Q: What is the target, and where does the binder sit on it? These are the starting sequences.

Target: MSLQSRIETKLTAAFSPERLVVVNESHLHAGHHPDIDGTGETHMRVRIVSSAFIGMSRIARHRAINEILKSEIDAGLHALAIEPAVPGETTRW

Starting nanobody: EVQLVESGGGLVQPGGSLRLSCAASGFTLSSYTSAWYRQAPGKGRELVAGINVYGGTAYADSVKGRFTISRDNAKNTLYLQMNSLRPEDTAVYYCAALRLAATAARVAEKYWGQGTLVTVSS

Predicted complex (target, then binder):
Amino acid sequence: MSLQSRIETKLTAAFSPERLVVVNESHLHAGHHPDIDGTGETHMRVRIVSSAFIGMSRIARHRAINEILKSEIDAGLHALAIEPAVPGETTRW
Amino acid sequence: EVQLVESGGGLVQPGGSLRLSCAASGFTLSSYTSAWYRQAPGKGRELVAGINVYGGTAYADSVKGRFTISRDNAKNTLYLQMNSLRPEDTAVYYCAALRLAATAARVAEKYWGQGTLVTVSS
């Protein structure tokens, strides 16, 4: 199972999101670090809309998502960008 | 058996008020993030207002200042006070409750009511 698929599965189960988009951006970072060749799954972006975030600060939303994805982060994910929203909040995506 | 039952919908003139109720049974509503959604004919379901376990709220921009969500823990009931109603508020209104999974091994619990119709028409 790919890292993208694991992230999708975990966030779906934890937050019952109304919208979830997980993007592998690793190809955009080739050559930024000697150990990063632009292949694989090292840089991920999460765009998530869930009523679970109602009344939560942006920091609290990020923390909740990081807690769910702790094992993936610990296993060597180089960057995780998180764009969390309540249904109906204005987003840039 | 888990149930959410909405009531209080009806026909009202523009500028009028209604109070919707959502009685929960089979679970403790205050342990869940609770919300009102609405769906107008031919449109998708949209969040109207929500309240989390700590009392934090969120409102759709279109209803801010007109609608108020509240929860009565003793009655296990969620409310939506709707004031200054407009024809565009016409929709079926749904109560929903969501409880986050504590770990990745558990699934979030999400329940829906069956809806109550609000019609705003002269």
């Amino acid at each position: 199972m790919s890292l993208q698929s694991r992230i999708e599965t975990k966030l779906t189960a934890a937050f019952s999101p109304e919208r979830l988009v997980v993007v592998n951006e690793s190809h955009l970072h080739a050559g930024h670090h000697p150990d990063i060749d632009g292949t694989g799954e090292t840089h991920m972006r999460v765009r998530i809309v869930s009523s679970a975030f109602i009344g939560m600060s942006r920091i609290a939303r990020h923390r909740a998502i990081n807690e769910i994805l702790k094992s993936e982060i610990d296993a060597g994910l180089h960057a995780l960008a998180i764009e969390p929203a309540v249904p109906g909040e204005t987003t840039r995506w | 058996e888990v149930q959410l039952v909405e009531s209080g919908g009806g026909l009202v003139q523009p500028g009028g008020s209604l109070r919707l109720s959502c009685a929960a049974s089979g679970f403790t509503l205050s342990s869940y993030t609770s919300a009102w959604y609405r769906q107008a004919p031919g449109k998708g379901r949209e969040l109207v207002a929500g309240i989390n376990v700590y009392g934090g709220t969120a409102y759709a921009d279109s209803v801010k200042g007109r609608f108020t969500i509240s929860r009565d823990n003793a009655k296990n009931t969620l409310y939506l006070q709707m004031n200054s109603l407009r024809p565009e508020d016409t929709a079926v209104y749904y109560c929903a409750a969501l409880r986050l999974a504590a770990t990745a091994a558990r699934v979030a619990e999400k329940y829906w009511g069956q809806g109550t119709l609000v019609t705003v028409s002269s």

A: The target is a BolA family transcriptional regulator from Hyphomicrobiales. The site centers on its helical residues A13 to F15, S51 and A52, and its loop residues I54 and G55. The nanobody's CDR3 lies against the helical part, while CDR1, CDR2 and the framework meet the loop. Every structure and effect on binding here comes from a prediction model's assessment of the interface, not from measurement.

Numbering is sequential along each chain, with no antibody scheme. Each design is made from the best so far, called the template, and compared with it.

Q: What does N52L do in the binder's CDR2?

A: N52 hydrogen-bonds to the backbone of target I54 and G55. The replacement is predicted to weaken binding greatly, so the starting design remains the template. No reliable pose emerges, probably because leucine, though similar in size, cannot make those side-chain bonds.

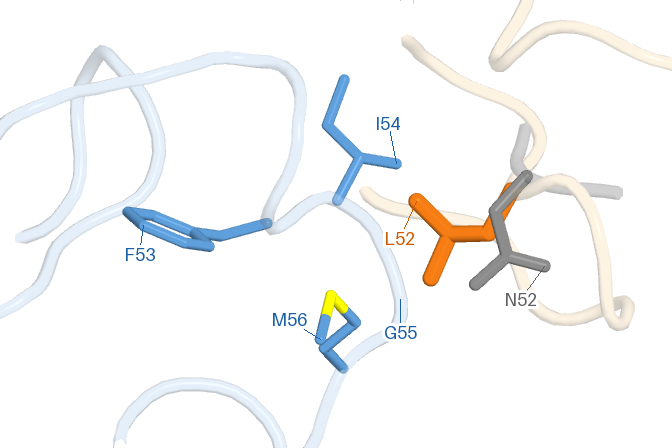
N52L laid onto the earlier pose near target I54 and G55, with the old side chain gray, the new one orange and target residues blue. Here and below, any dashes link polar atoms that lie close in one sampled model; the text goes by what most predictions agree on, which may be fewer bonds.

Q: And L100F, in CDR3?

A: L100 rests against target F15 and A52. The modelled interface improves, and this design becomes the template. F100 keeps those contacts and adds target S51, suggesting that a flat ring covers these small residues better. Elsewhere, binder A58 gains target I54 and binder K110 gains target S16, while binder Y37 loses its hydrogen bond to target E18.

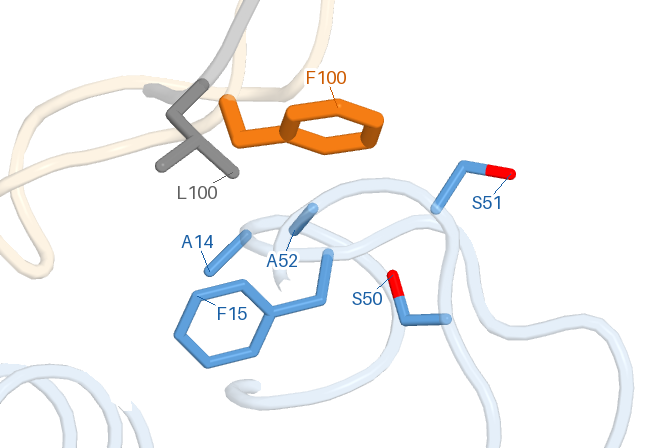
L100F beside target F15, S51 and A52.

Q: What about R106K, further along CDR3?

A: R106 only grazes target A13. Predicted binding is essentially unchanged, and the template keeps arginine. Lysine is just as peripheral and preserves the charge, which may be why it matters so little.

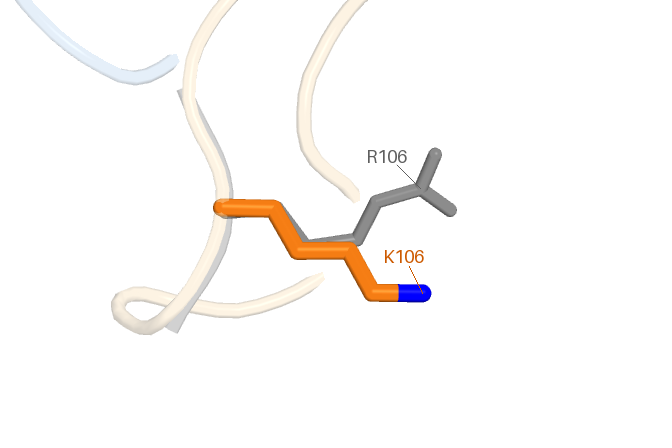
R106K, with no target residue close enough to draw.

Q: How does T33F fare in CDR1?

A: T33 sits against target I54. The replacement is computed to be highly unfavorable and is dropped. The binder can no longer be placed with confidence; a phenyl ring may be too bulky for the space threonine fills.

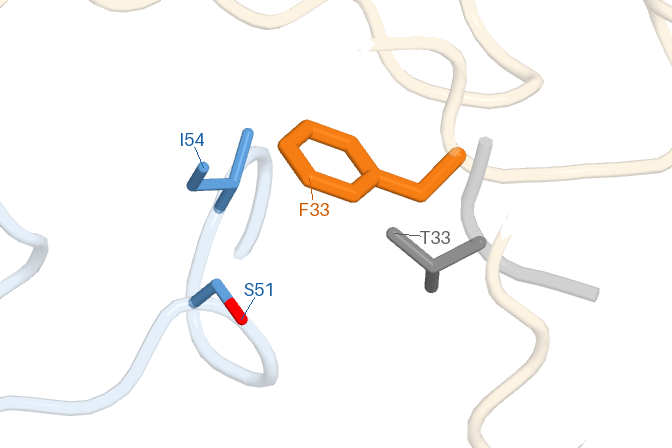
T33F with target S51 and I54.

Q: What happens with F100N?

A: F100 covers target F15, S51 and A52. Asparagine is expected to reduce affinity sharply, so F100 stays. There is no dependable pose to inspect, but a small polar amide is presumably a poor substitute for the ring's broad surface.

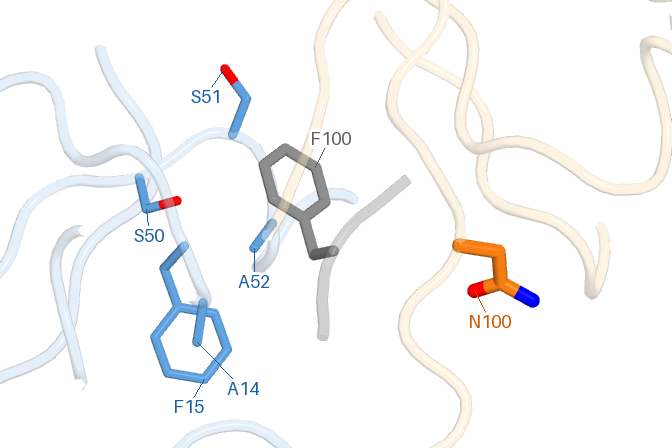
F100N laid onto the earlier pose near target F15, S51 and A52.

Q: And N52Q?

A: N52 bonds to the target backbone at I54 and G55. With glutamine the modelled interface deteriorates severely, and the template stands. No convincing pose forms even though the amide is retained, which suggests that an extra methylene puts it out of register with the loop.

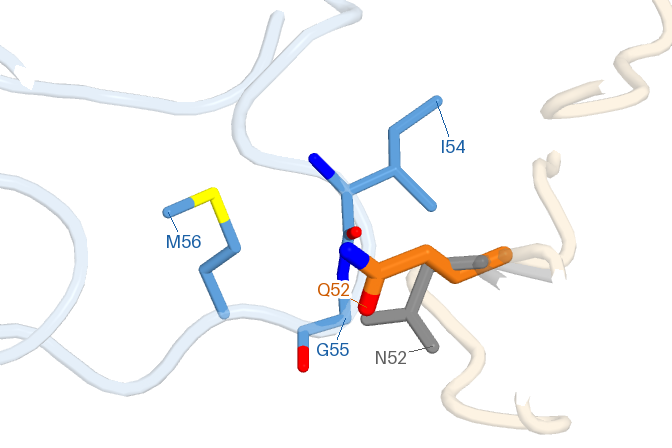
N52Q near target I54, G55 and M56.

Q: What does A102F do in CDR3?

A: A102 lightly brushes target E67 and I68. The replacement is predicted to strengthen binding and joins L100F in the template. F102 packs against target A14, F15, A52, A64 and I68, and its backbone hydrogen-bonds to that of A14. The ring seems to fill a hydrophobic hollow among helical residues, outweighing the contacts that binder V107 and A108 lose with target A13.

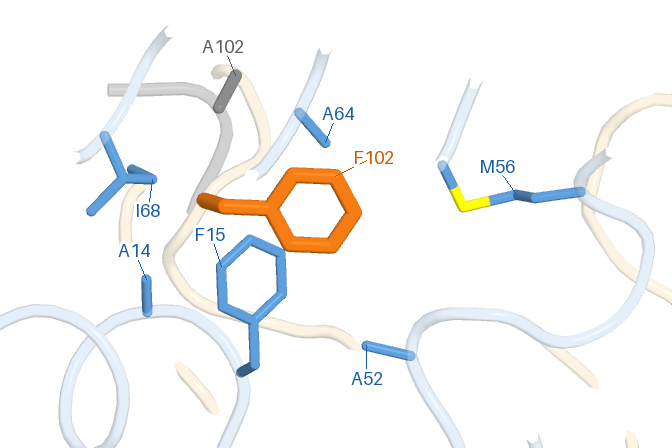
A102F among target A14, F15, A52, A64 and I68.

Q: What if F100L now restores the original leucine?

A: Here F100 touches target S16, S51 and A52. The reversal is computed to be strongly unfavorable and is not kept. Leucine contacts target F15 and A52, and binder F102 loses its backbone bond to target A14. The ring at 100 may therefore both supply packing and help position the neighboring stretch of CDR3.

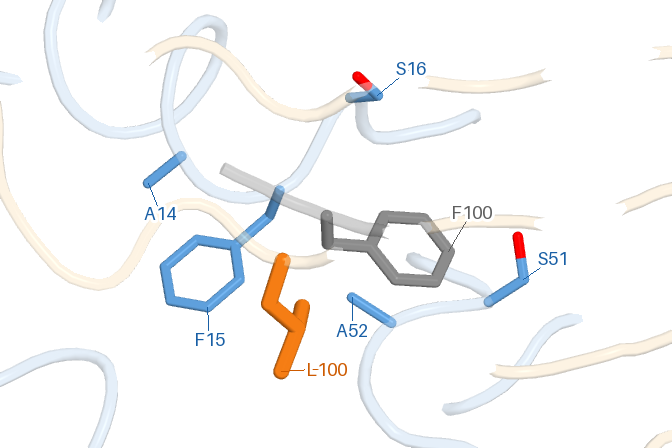
F100L beside target F15, S16, S51 and A52.

Q: What about A101V, between the phenylalanines?

A: A101 lies against target A14, and their backbones share a hydrogen bond. Valine is expected to reduce affinity greatly, so alanine remains. V101 hardly reaches A14, binder F102 loses its hold on that residue, and binder F100 leaves target S16. A branched side chain probably keeps the loop from settling close to the helix.

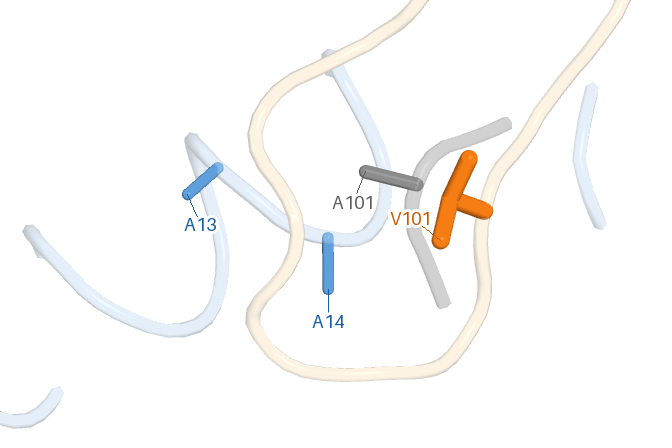
A101V with target A13 and A14.

Q: How does N52Q behave on the present template?

A: N52 still bonds to the backbone of target I54 and G55. Glutamine is again predicted to weaken binding drastically and is discarded. The pose is uncertain once more, so the added CDR3 packing apparently cannot compensate.

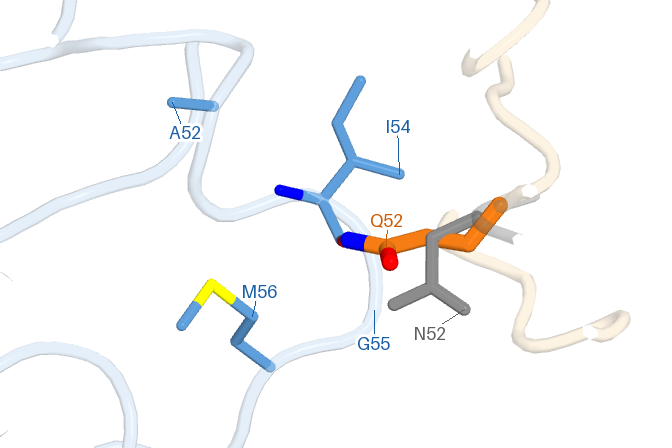
N52Q near target A52, I54, G55 and M56.

Q: And A58W, in CDR2?

A: A58 contacts target I54. The replacement is computed to be favorable, making this design the template. W58 keeps I54, extends to target V86, G88 and E89, and hydrogen-bonds to E89. Binder N52 also gains packing against target G55. The large indole plausibly bridges the two target loops, offsetting the contacts lost by binder L47 with target P87 and by binder D61 with target G88 and T90.

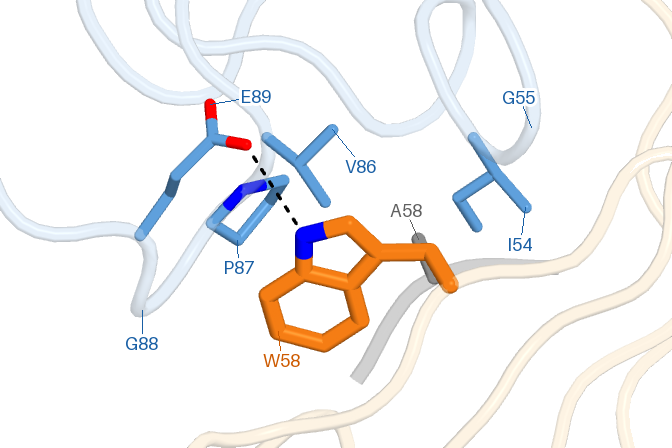
A58W beside target I54, V86, G88 and E89.

Q: What comes of A35L in CDR1?

A: A35 makes only glancing contact with target I54. The modelled interface deteriorates markedly, and the template keeps alanine. Leucine does pack against target S51 and I54, but binder N52 loses its grip on target G55, and binder W58 its hydrogen bond to target E89. The added bulk likely nudges CDR2 out of place.

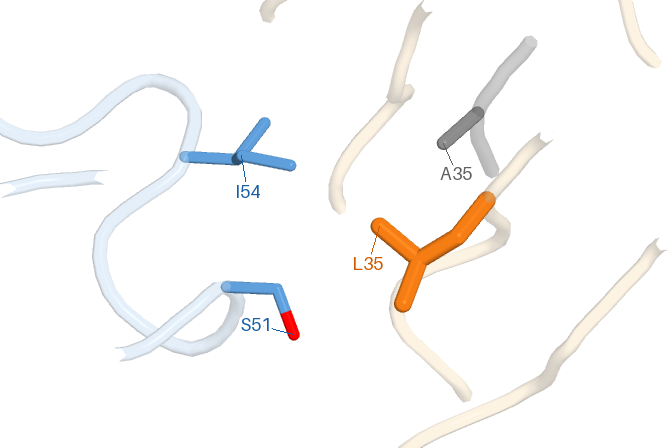
A35L with target S51 and I54.

Q: What does F100S do?

A: F100 spans target S16, S51 and A52. Serine is predicted to weaken binding and is not adopted. It only skims target A14, F15 and A52, and the hydrogen bonds from binder F102 to target A14 and binder W58 to target E89 disappear. Loss of the ring is again the likely cause. The penalty is milder than for asparagine or leucine on earlier templates, a difference the contacts do not clearly explain.

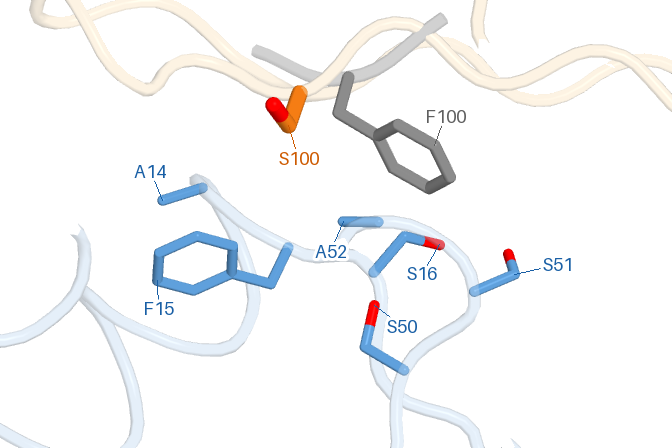
F100S near target A14, F15, S16, S51 and A52.

Q: How about W58N?

A: W58 lies across target I54, V86, G88 and E89 and hydrogen-bonds to E89. The replacement is expected to reduce affinity substantially, so tryptophan stays. N58 still touches I54 and V86, bonds to E89 and even adds a bond to the target G55 backbone. However, its packing no longer extends to G88 and E89, and CDR3 loosens at target A14 and A64. Broad coverage appears to matter more here than hydrogen bonding.

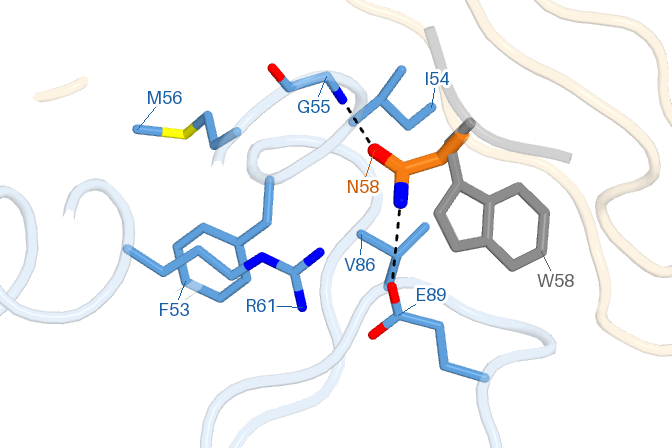
W58N beside target I54, G55, V86 and E89.

Q: And N52L, with W58 in place?

A: N52 bonds to the backbone of target I54 and G55 and now also packs against G55. Leucine is computed to be very unfavorable, leaving the template as it is. As before, no trustworthy pose results, consistent with a need for asparagine's short polar side chain.

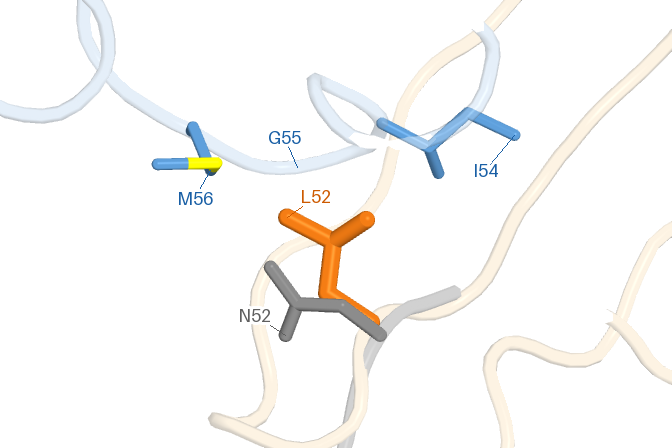
N52L laid onto the earlier pose near target I54, G55 and M56.

Q: What about I51L, next to it in CDR2?

A: I51 has only marginal contact with target I54. The modelled interface is about as good as before, and isoleucine is retained. Leucine makes the same faint contact, so the target probably sees little difference between these similar side chains.

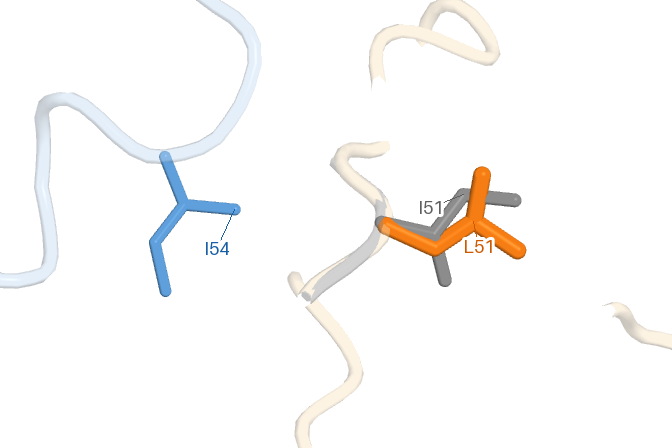
I51L with target I54.

Q: Which design is best overall?

A: The one carrying L100F, A102F and A58W. Together these replacements are expected to enhance affinity greatly over the start, and the interface is predicted with confidence.

Final design: EVQLVESGGGLVQPGGSLRLSCAASGFTLSSYTSAWYRQAPGKGRELVAGINVYGGTWYADSVKGRFTISRDNAKNTLYLQMNSLRPEDTAVYYCAALRFAFTAARVAEKYWGQGTLVTVSS

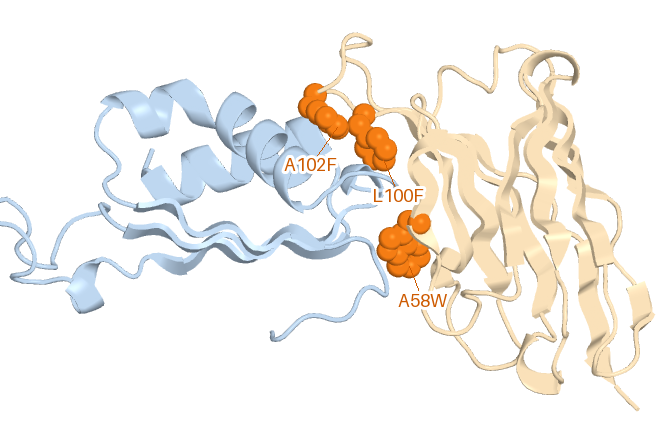
The whole final complex, with the target pale blue, the binder pale orange and the side chains changed by A58W, L100F and A102F as orange spheres.

Q: So what does this target want from a binder?

A: The predictions favor aromatic side chains where there is surface to cover. On the binder, that means F100 over target S16, S51 and A52, F102 in the hydrophobic patch of target A14, F15, A52, A64 and I68, and W58 reaching from target I54 to the loop from V86 to E89. They also favor compact residues where the chains come close: binder N52 to hydrogen-bond with the backbone of target I54 and G55, binder T33 against target I54, and binder A101 to let CDR3 meet the backbone of target A14.

They argue against phenylalanine at binder position 33, leucine at 35 and valine at 101, all of which add bulk, and against lengthening N52, making it nonpolar, or giving up the rings at 58 and 100. Conservative replacements at the binder's lightly engaged positions 51 and 106 make little predicted difference. Extra size seems to pay only where it adds packing while preserving the hydrogen bonds to the target's backbone at A14, I54 and G55.